Engineer: This site on Giardia nicotinamidase mixes an exposed strand, greasy side chains and a scattering of positive charges. How does a minibinder satisfy all three?

The target is: MAALLIIDMQIDFCKGGALGINDGAEVIPFINQLRQSRHYDMVVITQDWHPPHHCSFASRYNKQPFTPYGDHDYLWPDHCVQDTPGAQLHPDLVVEKTDVRIRKGTKVDLDAYSCFGGTKLAQFLREHHIKTCDIVGLAFDFCVRYSAIDARREGFEVRVFREGSRPVDKDAVDIVIKELTELGVRVE

The starting binder is: QAKISKIYYEQIKERGKSPIYVVLKMENGSSLQVNVTDRIKLRKTDLGPEFSPDSKEGQEALKLVESF

Backbone model:
Amino acid sequence: MAALLIIDMQIDFCKGGALGINDGAEVIPFINQLRQSRHYDMVVITQDWHPPHHCSFASRYNKQPFTPYGDHDYLWPDHCVQDTPGAQLHPDLVVEKTDVRIRKGTKVDLDAYSCFGGTKLAQFLREHHIKTCDIVGLAFDFCVRYSAIDARREGFEVRVFREGSRPVDKDAVDIVIKELTELGVRVE
Amino acid sequence: QAKISKIYYEQIKERGKSPIYVVLKMENGSSLQVNVTDRIKLRKTDLGPEFSPDSKEGQEALKLVESF
Repeated sequence: MAALLIIDMQIDFCKGGALGINDGAEVIPFINQLRQSRHYDMVVITQDWHPPHHCSFASRYNKQPFTPYGDHDYLWPDHCVQDTPGAQLHPDLVVEKTDVRIRKGTKVDLDAYSCFGGTKLAQFLREHHIKTCDIVGLAFDFCVRYSAIDARREGFEVRVFREGSRPVDKDAVDIVIKELTELGVRVE
Repeated sequence: QAKISKIYYEQIKERGKSPIYVVLKMENGSSLQVNVTDRIKLRKTDLGPEFSPDSKEGQEALKLVESF
């Protein structure tokens, strides 16, 4: 049985959003077609859901966004803040009543790129006899990357569709593909 | 290892609708949520208050998630 994981398809990660990937919304038609054209026994939709002053925010440290700081690879603009318009799913994304929802990054001092870390998602998928995870969404080089790694480590068969994802940093794509492929993730 | 700390029901205004979710809140603050709009009848006062997974309300909510 197979699940589709749609990672962080939120307004703030698309053009005009607080941490916008300019071509991020271009994946939505592919994702909507994918969920209808392939048989998925489950669809999971994830969201970053950060409190104000989250530890990933450059503003918390009076630093510029997109700079390294401490143990962080990057500090970000304030984004996906709880109950703001930017934290909502993109309106063009198809959402169904049967979709499972995950909210992550909700504690001020804890960050979570992966939708598996500290959630019951892996157990929930196993209880529903899921063996395969197809992964799409934003960003290819962050939440998609780390969710694919964790899904593989949990023992699922994992496929990432490149057409269904976009990176923050286009220069990271080849490195991430190599990393995922070496762990047994199919990148198509 | 993920552990449920609290459970609650939340009504979310989304896409011109107001679905009701059961929310499993983990110790790390993340949540897993399933739509229960058509599976349970709730009063307005039942939306928002948190309850323990060990409570009567918590066990009822867990059954909704398990049977999803």

Analyst: It begins by pairing its third strand with the target's, at target Arg101 and Arg103. All structures and binding effects here are model predictions, so experiments could disagree.

Engineer: What is your best estimate: does the binder mutation Q33W strengthen, weaken or preserve binding?

Analyst: It strengthens it greatly, by this estimate, and becomes the baseline. On that third strand, tryptophan keeps glutamine's backbone pairing with target Arg101 and its packing against both arginines. The broad ring probably suits their flat, charged ends better. Binder Val34 also gains target Phe124, though binder Glu10 loses its salt bridge to Arg103.

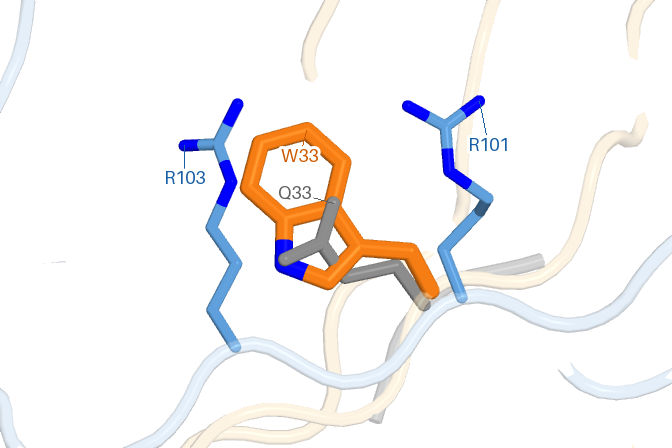
Q33W beside target Arg101 and Arg103, with the old side chain gray, the new one orange and target residues blue. Each close-up shows one of several predicted models, with close polar atoms joined by dashes; some don't hold up in repeat predictions, and the text doesn't count them.

Engineer: Before I order E66I, does it hurt binding?

Analyst: Yes, predicted binding suffers badly. Glu66, in the binder's helix, only grazes target His128, while isoleucine makes a backbone hydrogen bond there. But binder Tyr21 loses its hydrogen bond to target Arg101, and binder Val34 leaves target Phe124, which may outweigh the gain.

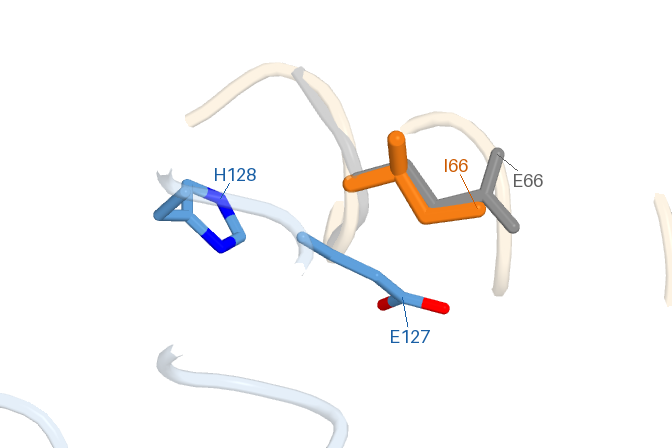
E66I with target Glu127 and His128.

Engineer: Could R15K boost affinity?

Analyst: No, it is predicted to reduce it. Binder Arg15 reaches from a loop to hydrogen-bond with the backbone of target His90 and Leu93, and rests against Val95. Lysine merely brushes Pro91 and Leu93. The charge is unchanged, so arginine's reach and branched set of donors seem to matter.

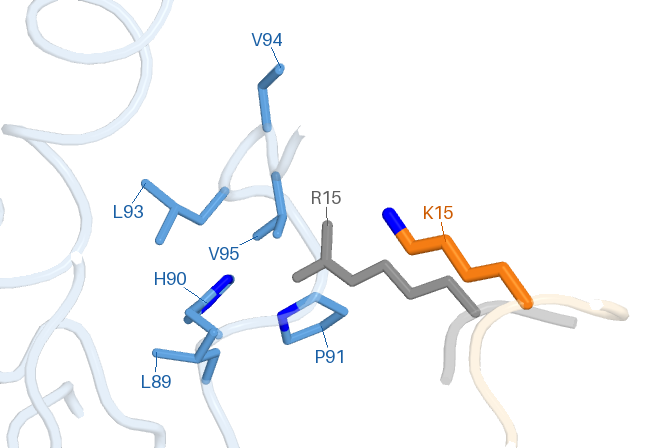
R15K at the target's Leu89 to Val95 stretch.

Engineer: What is the expected outcome of N28V?

Analyst: Probably diminished binding. Both side chains in this binder loop touch target Leu110 and Gly118, but only asparagine hydrogen-bonds to the backbone of Gly117 and Gly118. Valine has no polar group to offer them.

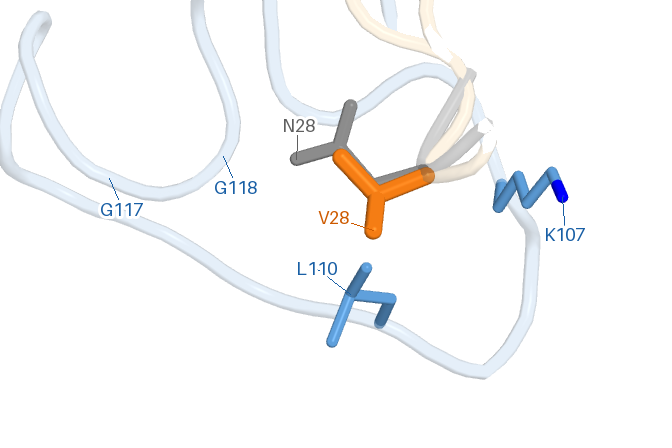
N28V with target Lys107, Leu110, Gly117 and Gly118.

Engineer: Which way would you estimate Q1M moves binding?

Analyst: Sharply down, by this estimate. The binder's terminal glutamine has no steady contact, and methionine finds target Gln123. However, the pose shifts, parting binder Ala2 from target Lys120 and breaking the binder Tyr21 hydrogen bond to target Arg101. The new contact apparently fails to repay that.

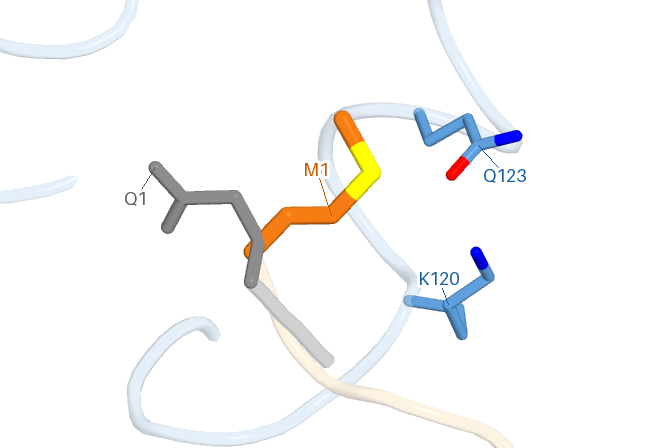
Q1M with target Lys120 and Gln123.

Engineer: Would A2K hurt?

Analyst: Yes, severely in the prediction, which finds no reliable placement for the binder. Its Ala2 lies against target Gly118 and Lys120. A long, positive side chain may be unwelcome beside that lysine.

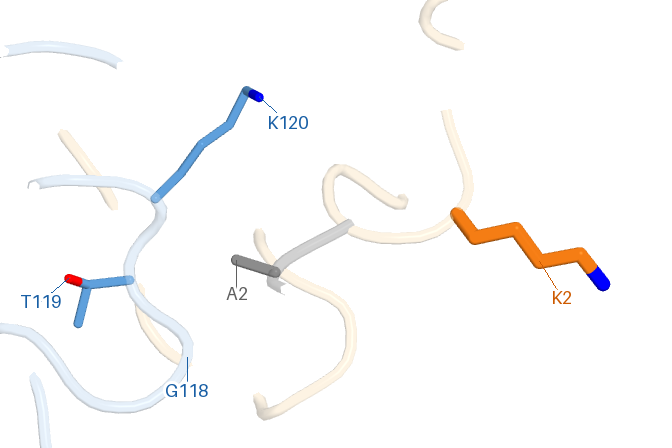
A2K laid onto the earlier design's pose, with target Gly118, Thr119 and Lys120.

Engineer: Could W33E raise affinity?

Analyst: No, the prediction is that it falls. Glutamate keeps the strand pairing and packing, and both it and binder Glu10 form salt bridges with target Arg103, while binder Val34 loses target Phe124. With glutamine also trailing tryptophan, I infer that aromatic surface is worth more here than exposed charge pairs.

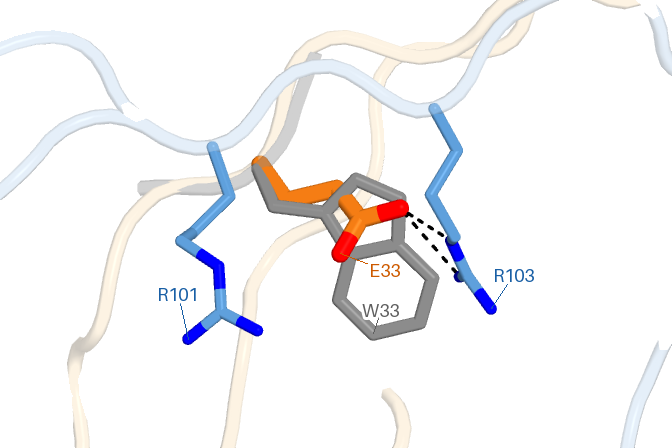
W33E with target Arg101 and Arg103.

Engineer: What do you expect from F68D?

Analyst: Probably much weaker binding. The binder's last residue, Phe68, covers target Thr98 and Val100 and makes a backbone hydrogen bond to His128. Aspartate holds no lasting contact, plausibly because a small, charged group prefers water to that surface.

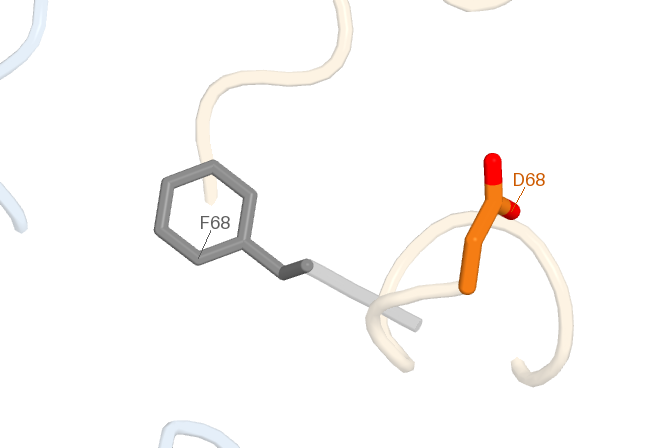
F68D, with the old binder laid onto the new pose and no target residue near enough to draw.

Engineer: Does E27W strengthen, weaken or preserve binding?

Analyst: It weakens it greatly, by this estimate, leaving the pose uncertain. Glu27, in a binder loop, hydrogen-bonds to target Lys107 through its backbone. Tryptophan could do that too, so the contacts don't explain the loss.

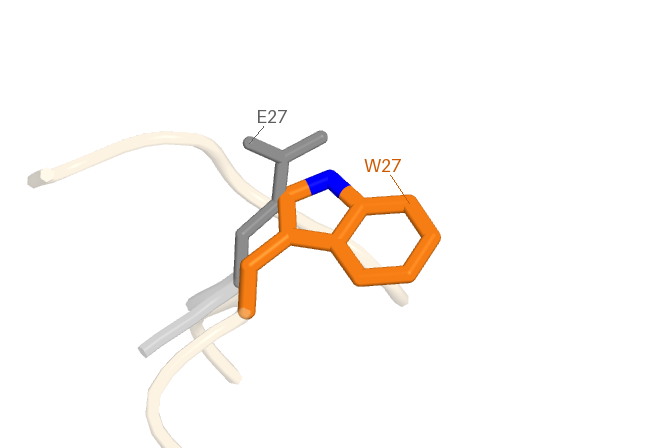
E27W, with no target residue near enough to draw.

Engineer: Before D38Y goes on the order sheet, does it cost anything?

Analyst: Yes, a great deal of predicted binding. Asp38, in another binder loop, forms a salt bridge with target Lys97. With tyrosine no convincing complex emerges, suggesting that this spot favors a compact acid.

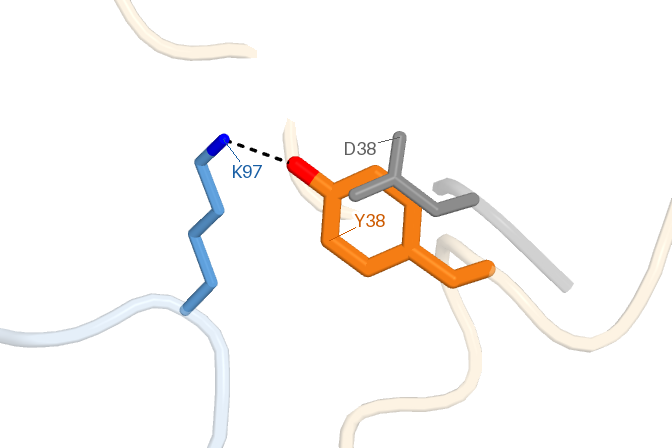
D38Y with target Lys97.

Engineer: Could E14F and E66L together boost binding?

Analyst: No, they likely reduce it drastically, and the modelled binder has no dependable position. Phenylalanine cannot make the salt bridge from Glu14, on the binder's first strand, to target Arg101. Leucine replaces a helix residue that hardly meets target His128. Neither mutation appears alone, so I can't divide the blame.

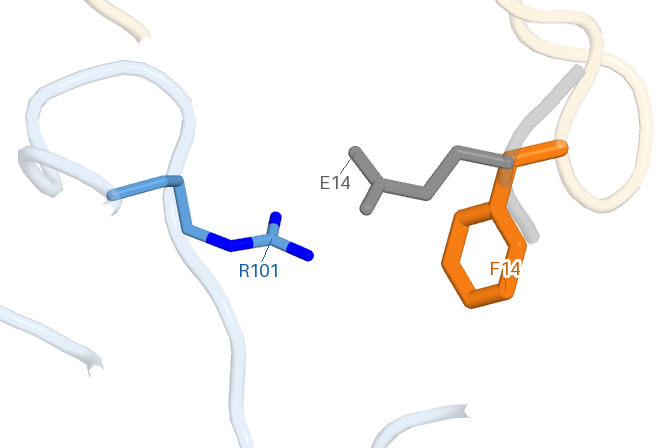
E14F laid onto the earlier design's pose, with target Arg101.

Engineer: What is the expected outcome of L32A?

Analyst: Probably a large loss of binding, with no trustworthy pose. From the binder's pairing strand, Leu32 nestles against target Val100, Ile102 and Phe124. Alanine is presumably too short to fill that hydrophobic patch.

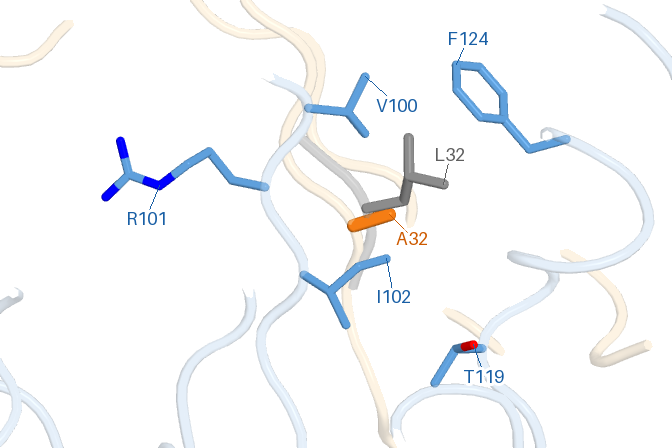
L32A laid onto the earlier design's pose, with target Val100, Arg101, Ile102, Thr119 and Phe124.

Engineer: What is your estimate for R15Y?

Analyst: It weakens predicted binding. Tyrosine keeps the hydrogen bond to the target's His90 backbone and lies against Pro91 and Val95, but misses the bond to Leu93. As with lysine, it seems unable to match arginine's hold on several backbone groups at once.

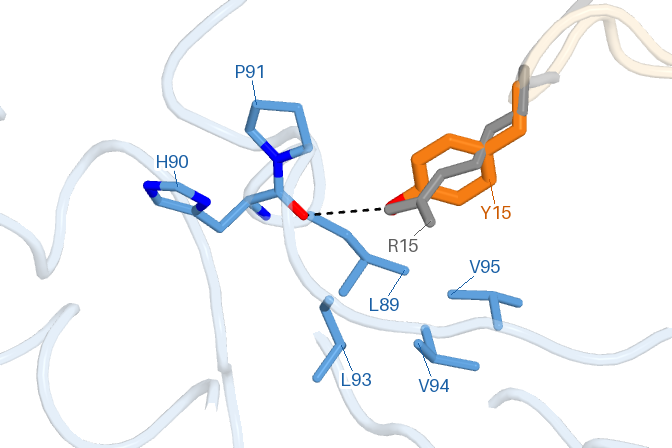
R15Y at the target's Leu89 to Val95 stretch.

Engineer: Would ordering A2V with M26F hurt binding?

Analyst: No, the pair is predicted to help, and this variant becomes the baseline. Binder Val2 keeps alanine's contacts, adding target Thr119 and a backbone hydrogen bond to Lys120. Phe26, on the binder's second strand, meets Thr119 and Lys120 as methionine does. Snugger nonpolar packing may offset the lost binder Ser30 bond to target Gly118 and binder Val34 contact with target Phe124. Neither mutation can be credited separately.

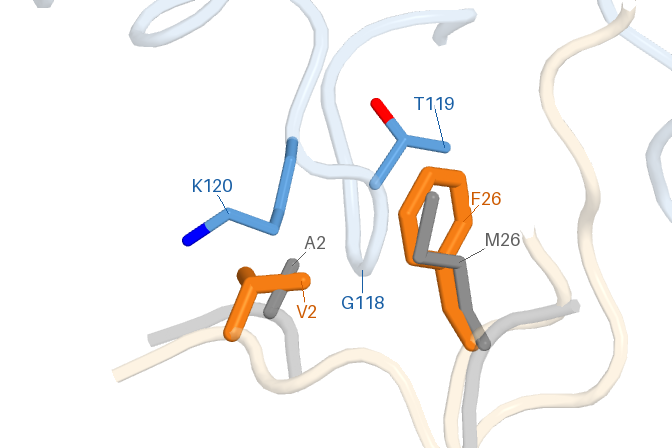
A2V and M26F with target Gly118, Thr119 and Lys120.

Engineer: Could P19N boost affinity?

Analyst: Yes, the prediction improves, so it is carried forward. Pro19, on the binder's second strand, has no steady contact, and asparagine only skims target Lys97. The gains lie elsewhere: binder Arg15 adds a hydrogen bond to the target's Pro91 backbone, binder Leu32 reaches target Leu121, and binder Val34 regains target Phe124. Removing proline's constraint may let the binder settle better.

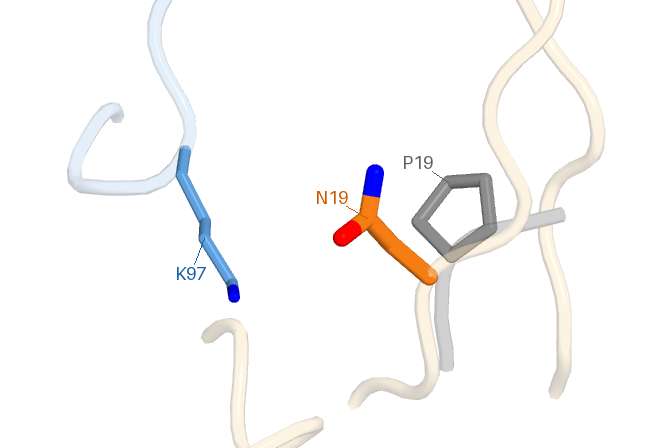
P19N with target Lys97.

Engineer: Which design comes out best overall?

Analyst: The one carrying A2V, P19N, M26F and Q33W. It has a confidently modelled interface and far better predicted binding than the start.

Its sequence is: QVKISKIYYEQIKERGKSNIYVVLKFENGSSLWVNVTDRIKLRKTDLGPEFSPDSKEGQEALKLVESF

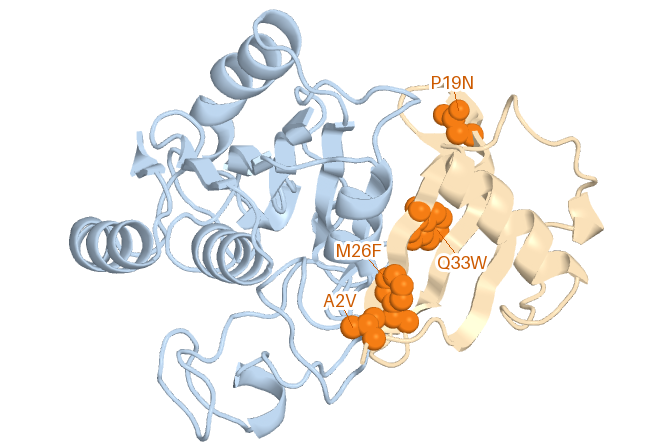
The final complex, with the target pale blue, the binder pale orange and side chains that differ from the start as orange spheres.

Engineer: So what does this target want from a binder?

Analyst: The predictions favor a paired strand with Trp33 against target Arg101 and Arg103, and hydrophobic bulk from binder Leu32 and Phe68 around target Val100 and Phe124. They favor binder Arg15 and Asn28 for bonding to the target's loop backbones, and binder Asp38 opposite target Lys97. Binder Glu14 pairs with target Arg101, though its value isn't isolated. Binder Val2 and Phe26 do well together near target Lys120, as does asparagine in place of binder Pro19.

They disfavor shrinking the hydrophobic anchors, putting lysine at binder position 2, or trading Trp33 for an acid. They also disfavor the greasier replacements for binder Gln1, Glu27 and Glu66, even though those positions contribute little direct contact.